The starting design is a 65-residue minibinder that lays two helices against its target, a DUF5666 domain-containing protein.

Target sequence: MSQMYMKAAAATLLLAVGLGAAWADERIEGKVTGTRLTACQFKPGGCEGTLTMETNVGGKIQEVTIKVPLGTMIKLGNEVVYLPATRGKIVAVTHVTERTEKIARTIEVKP

Starting binder: QQQQQQQQERDRRRLEAFIRKLRTALERAARGEPDPLAGPMDAETRANYQLMLRRFEAQLAQMQQ

Computed backbone of the complex, before any changes:
């Protein structure tokens, strides 16, 4: 695990807690069609912004925008990547809904 | 302690290396050259990497004070 990838160890512990599925978390899968950053730090989960993805809901392709707060771990295999690396990829997002916003809890990039 | 200073120096070098990768990707995109790490370099991707570069350069500057 390299210099900034040291942050992945802490993210791994949080990932295990996320499997408990608190707060009726929802999971959606789809292709990321857009990402927009609002801030970044050089650390795991260090970039925040929004992620836009196409997902299939009841046979219809719908576009969903999900807020990605600072600290959200984005995994590609065993590595943690920054939000822009998800563009064009299939992802699985676990999220909660607060008011009318979808807030990412975990993001996994499918190869 | 000495281990703390060595860790901070490794972090600085890693940040510098990542900044160089971002600069190289953006320079290749400006010349129309492909970059295997950047993927498609449309306007959205360029804006994201430009933001990352600005933030990481600011972070590096603070580490050198």
């Amino acid at each position: 695990m390299s210099q900034m990838y040291m942050k992945a160890a802490a993210a791994t512990l949080l990932l295990a807690v996320g499997l408990g599925a608190a707060w009726a978390d929802e999971r959606i899968e789809g292709k990321v069609t857009g990402t927009r950053l609002t801030a970044c730090q050089f650390k795991p989960g260090g970039c925040e912004g929004t992620l836009t993805m196409e997902t299939n809901v009841g046979g219809k392709i719908q576009e969903v925008t999900i807020k990605v707060p600072l600290g959200t771990m984005i995994k590609l295999g065993n590595e943690v990547v920054y939000l822009p690396a998800t563009r064009g990829k299939i992802v699985a997002v676990t999220h909660v809904t607060e008011r009318t916003e979808k807030i990412a809890r975990t993001i996994e990039v499918k190869p | 302690q000495q281990q703390q200073q060595q860790q901070q120096e490794r972090d600085r070098r890693r940040l510098e290396a990542f900044i160089r990768k971002l600069r190289t990707a953006l320079e290749r995109a400006a010349r129309g050259e492909p970059d295997p790490l950047a993927g498609p370099m449309d306007a959205e991707t360029r804006a994201n990497y430009q933001l990352m570069l600005r933030r990481f350069e600011a972070q590096l500057a603070q580490m050198q004070q």

Every structure and binding effect described here is computed, not measured.

On the binder's first helix, Arg14, Leu15 and Phe18 gather around target Phe42. The second helix runs along target residues 34 to 42: Asn48 hydrogen-bonds to a strand, Leu51, Met52 and Phe56 cover the surface around target Cys40, and Gln59 hydrogen-bonds to the backbone of target Phe42. The binder's Asp42 and Glu44 form salt bridges with target Arg87. Each variant makes swaps in the best binder so far, the incumbent.

With Leu15Glu + Gln59Tyr, predicted binding weakens sharply. Both original side chains touch target Phe42, and the variant cannot be placed reliably. A charge beside that aromatic ring may be costly, as may extra bulk at position 59.

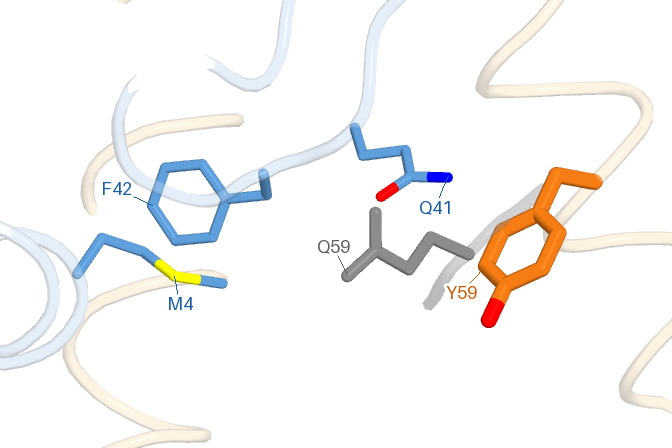
Gln59Tyr overlaid on the incumbent's pose near target Gln41 and Phe42, with the old side chain gray, the new one orange and target residues blue. Only one of the repeated predictions is pictured each time, with dashes for its possible hydrogen bonds; some don't hold up in repeat predictions, and the text doesn't count them.

The binder is changed by Asp42Gln + Phe56Leu. What follows is a large predicted loss of binding, with no dependable pose. Glutamine lacks the charge that pairs with target Arg87, and leucine offers less surface to target Cys40, Gln41, Phe42 and Tyr82. Either could be responsible.

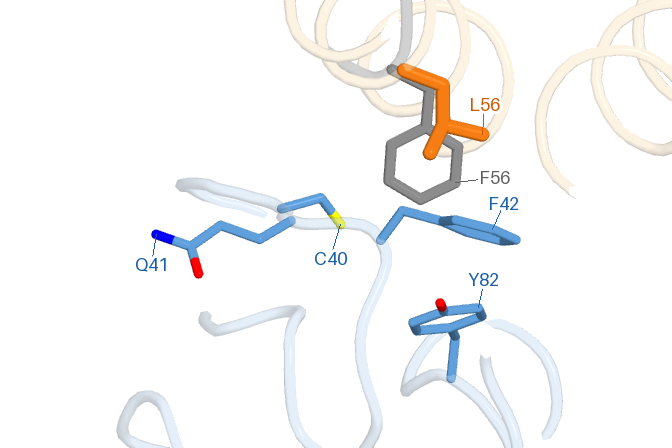
Phe56Leu overlaid on the incumbent's pose beside target Cys40, Gln41, Phe42 and Tyr82.

Per the model, Thr45Ala + Asn48Asp probably enhances recognition of the target. Ala45 rests against target Arg87, which threonine only grazed. Asp48 keeps hydrogen bonds to target Thr35 and the Leu37 backbone and adds contact with Arg36, whose positive charge may suit it. Binder positions 44 and 48 both give up bonds to the target's Thr35 backbone. Both swaps enter the incumbent.

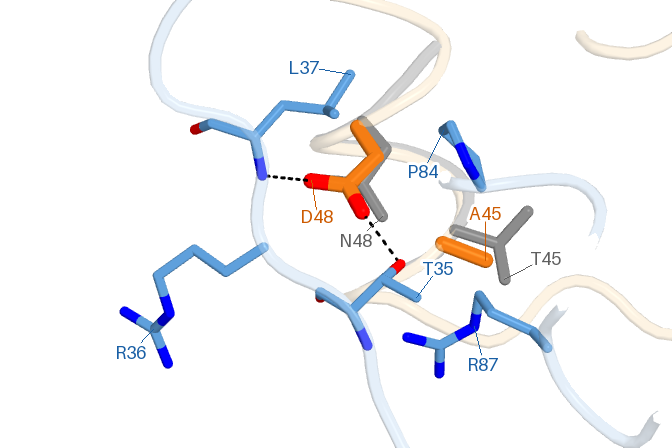
Thr45Ala + Asn48Asp with target Thr35, Arg36, Leu37 and Arg87.

When Asp48Asn + Arg55Glu is introduced, the modelled complex is about as tight as before. The bonds to target Thr35's backbone return, and Glu55 adds one to target Cys40's backbone, while contacts with target Arg36 and Arg87 lapse. These may cancel, and the incumbent stays.

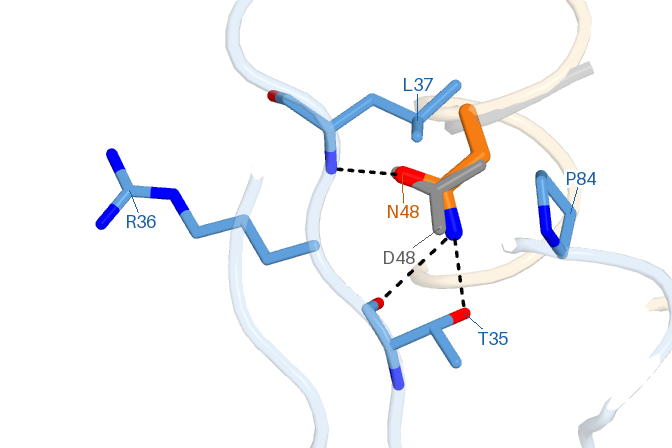
Asp48Asn beside target Thr35, Arg36, Leu37 and Pro84.

The Leu15Val + Phe18His variant is predicted to reduce affinity. Both positions still touch target Phe42, and His18 still reaches target Tyr82. With the partners unchanged, one inference is that a shorter side chain and a more polar ring cover these aromatics less well.

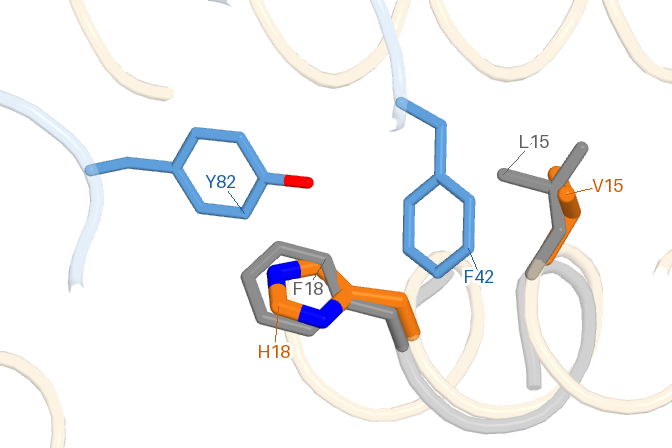
Leu15Val + Phe18His with target Phe42 and Tyr82.

What Ala17Ser + Ala45Thr produces is weaker predicted binding. Position 17 has no lasting contact with the target in either form, while Thr45 replaces alanine's packing against target Arg87 with a hydrogen bond. Both swaps remove a helix-favoring alanine, which may cost more than that bond returns.

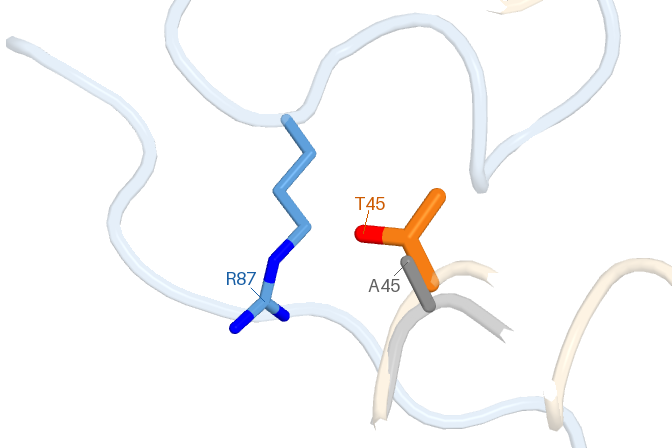
Ala45Thr beside target Arg87.

With Leu15Trp + Phe56Ile, computed binding falls steeply, and the binder's placement becomes uncertain. Tryptophan may crowd target Phe42 where leucine fitted, and branched isoleucine may fail to replace the flat ring lying against target Phe42 and Tyr82.

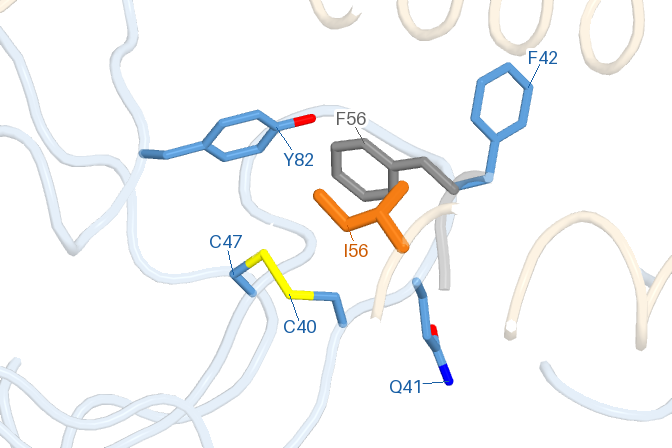
Phe56Ile among target Cys40, Gln41, Phe42, Cys47 and Tyr82.

The binder takes on Arg14Trp + Leu51Lys, and predicted binding is severely impaired. Trp14 keeps arginine's contact with target Phe42. Lys51 hydrogen-bonds to the backbone of target Leu37 but abandons neighboring Ala39 and Cys40, suggesting that a polar bond is a poor trade for leucine's nonpolar cover.

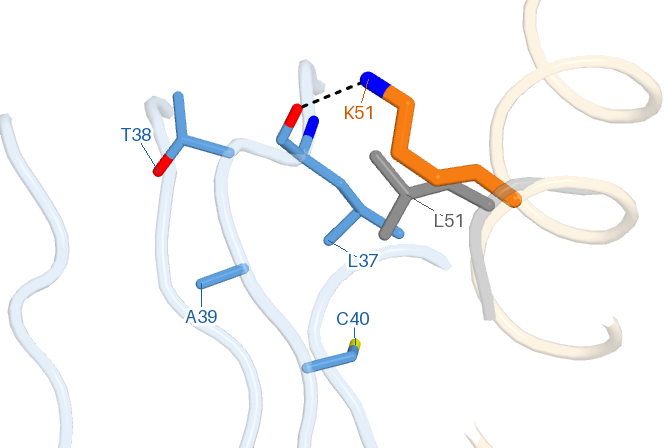
Leu51Lys alongside target Leu37, Thr38, Ala39 and Cys40.

Per the model, Phe18Trp + Gln59Thr probably leaves recognition intact. Trp18 still meets target Phe42 and Tyr82, but binder positions 14 and 59 let go of Phe42, and Glu44 loses its salt bridge to target Arg87. The larger ring may compensate. Neither swap is kept.

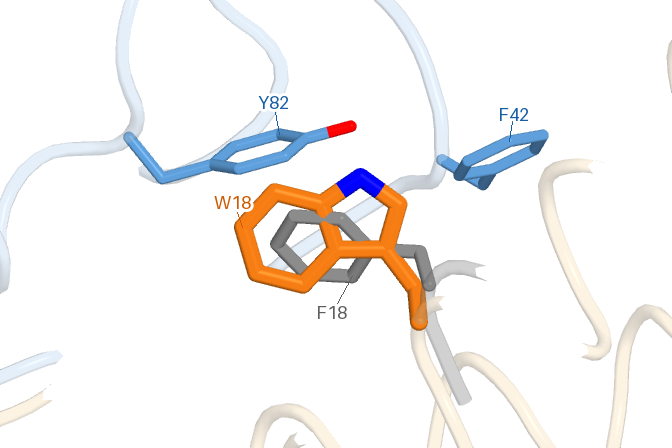
Phe18Trp with target Phe42 and Tyr82.

When Arg55Asn + Gln59Glu is introduced, the predicted complex is tighter. Arg55 simply leaned on target Cys40, whereas Asn55 also hydrogen-bonds to its backbone. Glu59 preserves glutamine's packing and backbone bond at target Phe42, and Leu51 picks up target Thr38. The pair may suit this loop's exposed backbone better, though neither swap is tested alone. Both join the incumbent.

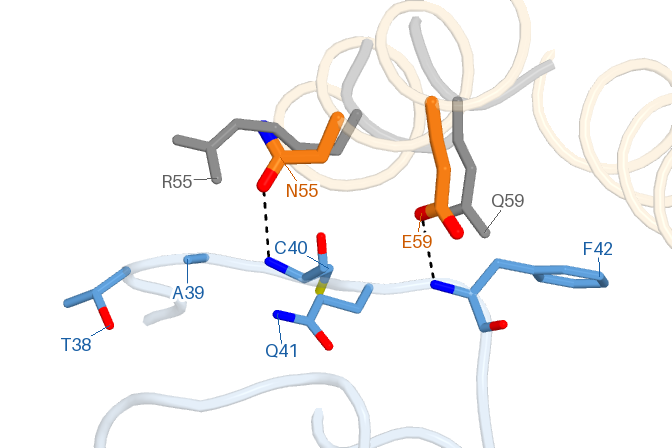
Arg55Asn + Gln59Glu along the target loop from Thr38 to Phe42.

The Asp11Leu + Leu15Ile variant is affinity-neutral in the model. Leu11 settles against target Phe42, which aspartate hardly reached, and Ile15 maintains leucine's contact there. More nonpolar surface around this ring brings no evident gain, so the incumbent stands.

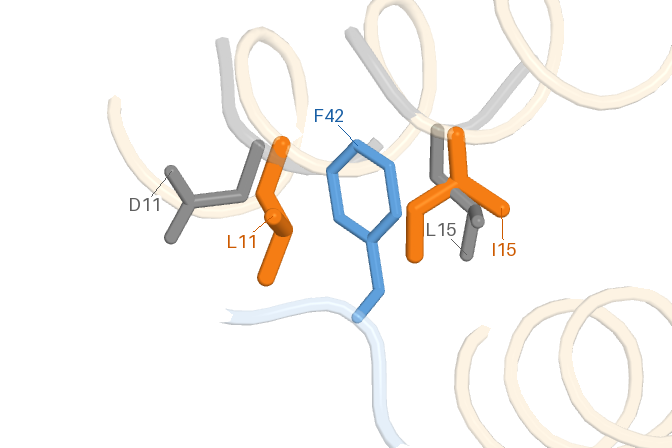
Asp11Leu + Leu15Ile around target Phe42.

What Phe18Thr + Phe56Thr produces is far weaker predicted binding, without a trustworthy pose. Both rings lay against target Phe42 and Tyr82, and small, polar threonines probably cannot hold that aromatic cluster together.

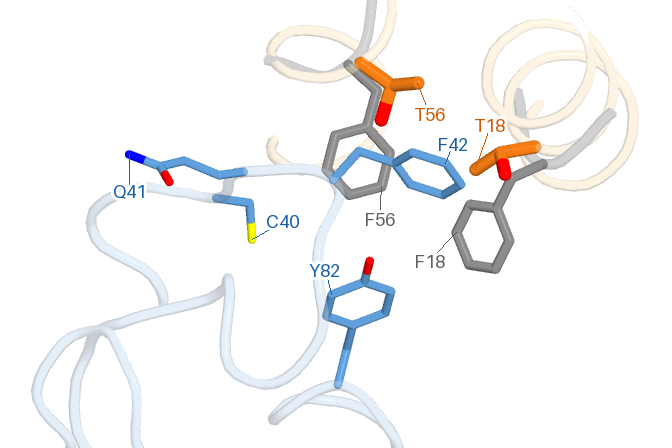
Phe18Thr + Phe56Thr overlaid on the incumbent's pose near target Cys40, Phe42 and Tyr82.

With Asp48Glu + Phe56Tyr, modelled binding weakens greatly. The longer Glu48 gains a salt bridge to target Arg87 and a backbone bond to Arg36, but leaves Pro84. Tyr56 loses target Tyr82, and the binder's Leu51 and Asn55 also shed packing. The two larger side chains may unseat the helix despite the new polar contacts.

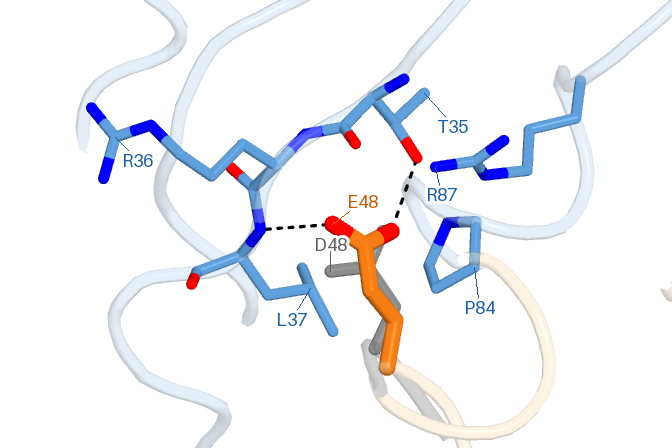
Asp48Glu with target Thr35, Arg36, Leu37, Pro84 and Arg87.

The binder is changed by Phe18Met + Leu37Thr, with no net effect on predicted binding. Met18 keeps target Phe42 but not Tyr82, hinting that a flexible nonpolar chain can stand in for the ring. The binder's own residue 37 sits in a loop and makes no sustained target contact either way. The incumbent is unchanged.

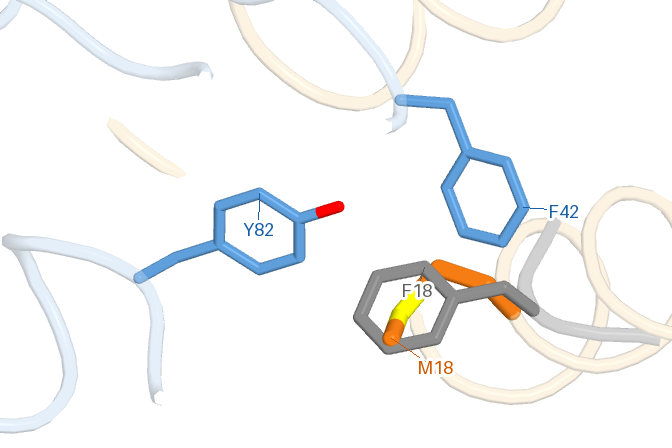
Phe18Met near target Phe42 and Tyr82.

Per the model, Asp48Thr + Leu51Ala probably impairs recognition severely. Thr48 still touches target Leu37 and Pro84 but makes none of aspartate's hydrogen bonds. Ala51 falls short of the target stretch from Leu37 to Cys40 that leucine covered. Both side chains seem too short for their jobs.

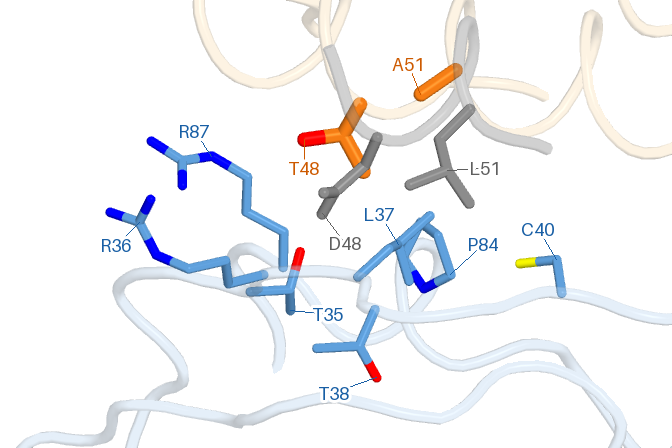
Asp48Thr + Leu51Ala with target Thr35, Leu37, Cys40 and Pro84.

When Leu15Tyr + Ala45Glu is introduced, the computed complex is much weaker. The new residues still touch target Phe42 and Arg87, respectively, but Glu44 loses its salt bridge and Glu59 its packing on Phe42. Tyrosine may crowd the site, and Glu45 may disturb the binder's neighboring acidic residues.

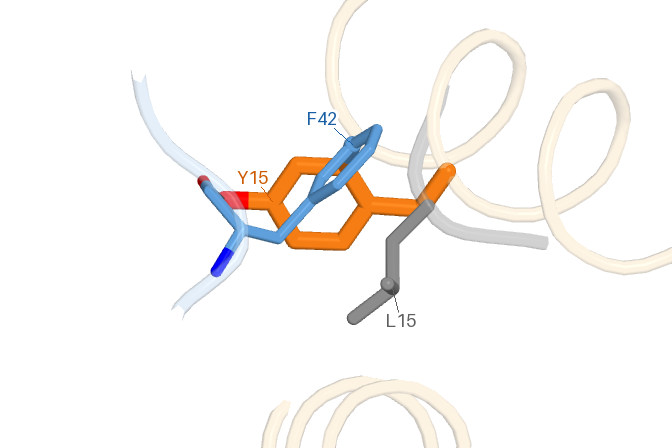
Leu15Tyr beside target Phe42.

The Pro34Ala + Asp48Asn variant is predicted to leave affinity about the same. Binder position 34, in a loop, has no persistent target contact before or after. Asn48 and Glu44 regain bonds to target Thr35's backbone, while some packing on target Arg36, Pro84 and Arg87 disappears. The trade looks even, and neither swap is adopted.

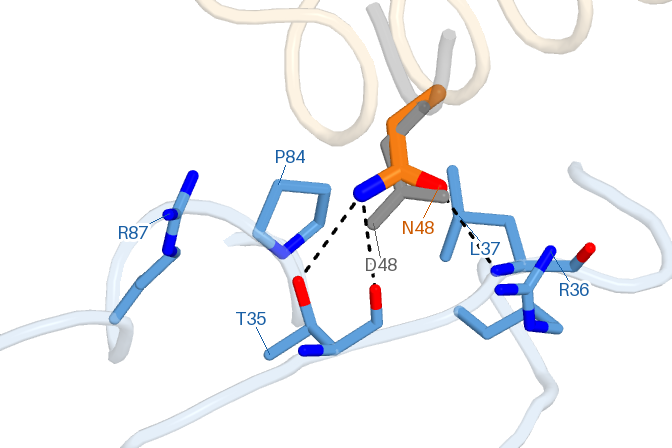
Asp48Asn among target Thr35, Arg36, Leu37, Pro84 and Arg87.

The best design overall carries Thr45Ala + Asn48Asp + Arg55Asn + Gln59Glu. It is predicted to bind far better than the starting design, with a confidently modelled interface.

Final binder: QQQQQQQQERDRRRLEAFIRKLRTALERAARGEPDPLAGPMDAEARADYQLMLRNFEAELAQMQQ

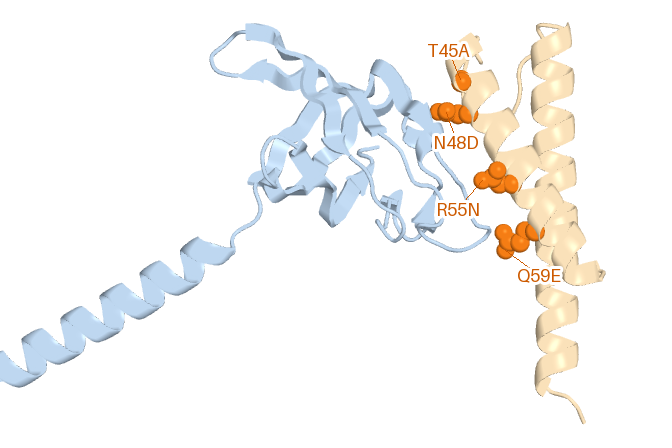
The final complex, with the target pale blue, the binder pale orange and side chains that differ from the start as orange spheres.

The predictions favor a nonpolar core against target Leu37, Cys40, Phe42 and Tyr82. On the binder, that means phenylalanine at 56 and leucine at 51: every variant altering either fares far worse, though always alongside another swap. Met52 sits centrally but is untested. Position 18 appears to accept phenylalanine, tryptophan or methionine, and position 15 leucine or isoleucine.

Around that core, the predictions favor polar side chains that reach the target's backbone: aspartate or asparagine at 48, and asparagine at 55 paired with glutamate at 59. Facing target Arg87, they favor a small alanine at 45, with acidic residues nearby at 42 and 44. They argue against charged or bulky aromatic residues at 15, polar residues such as histidine or threonine at 18, and giving up core packing for an extra hydrogen bond or salt bridge.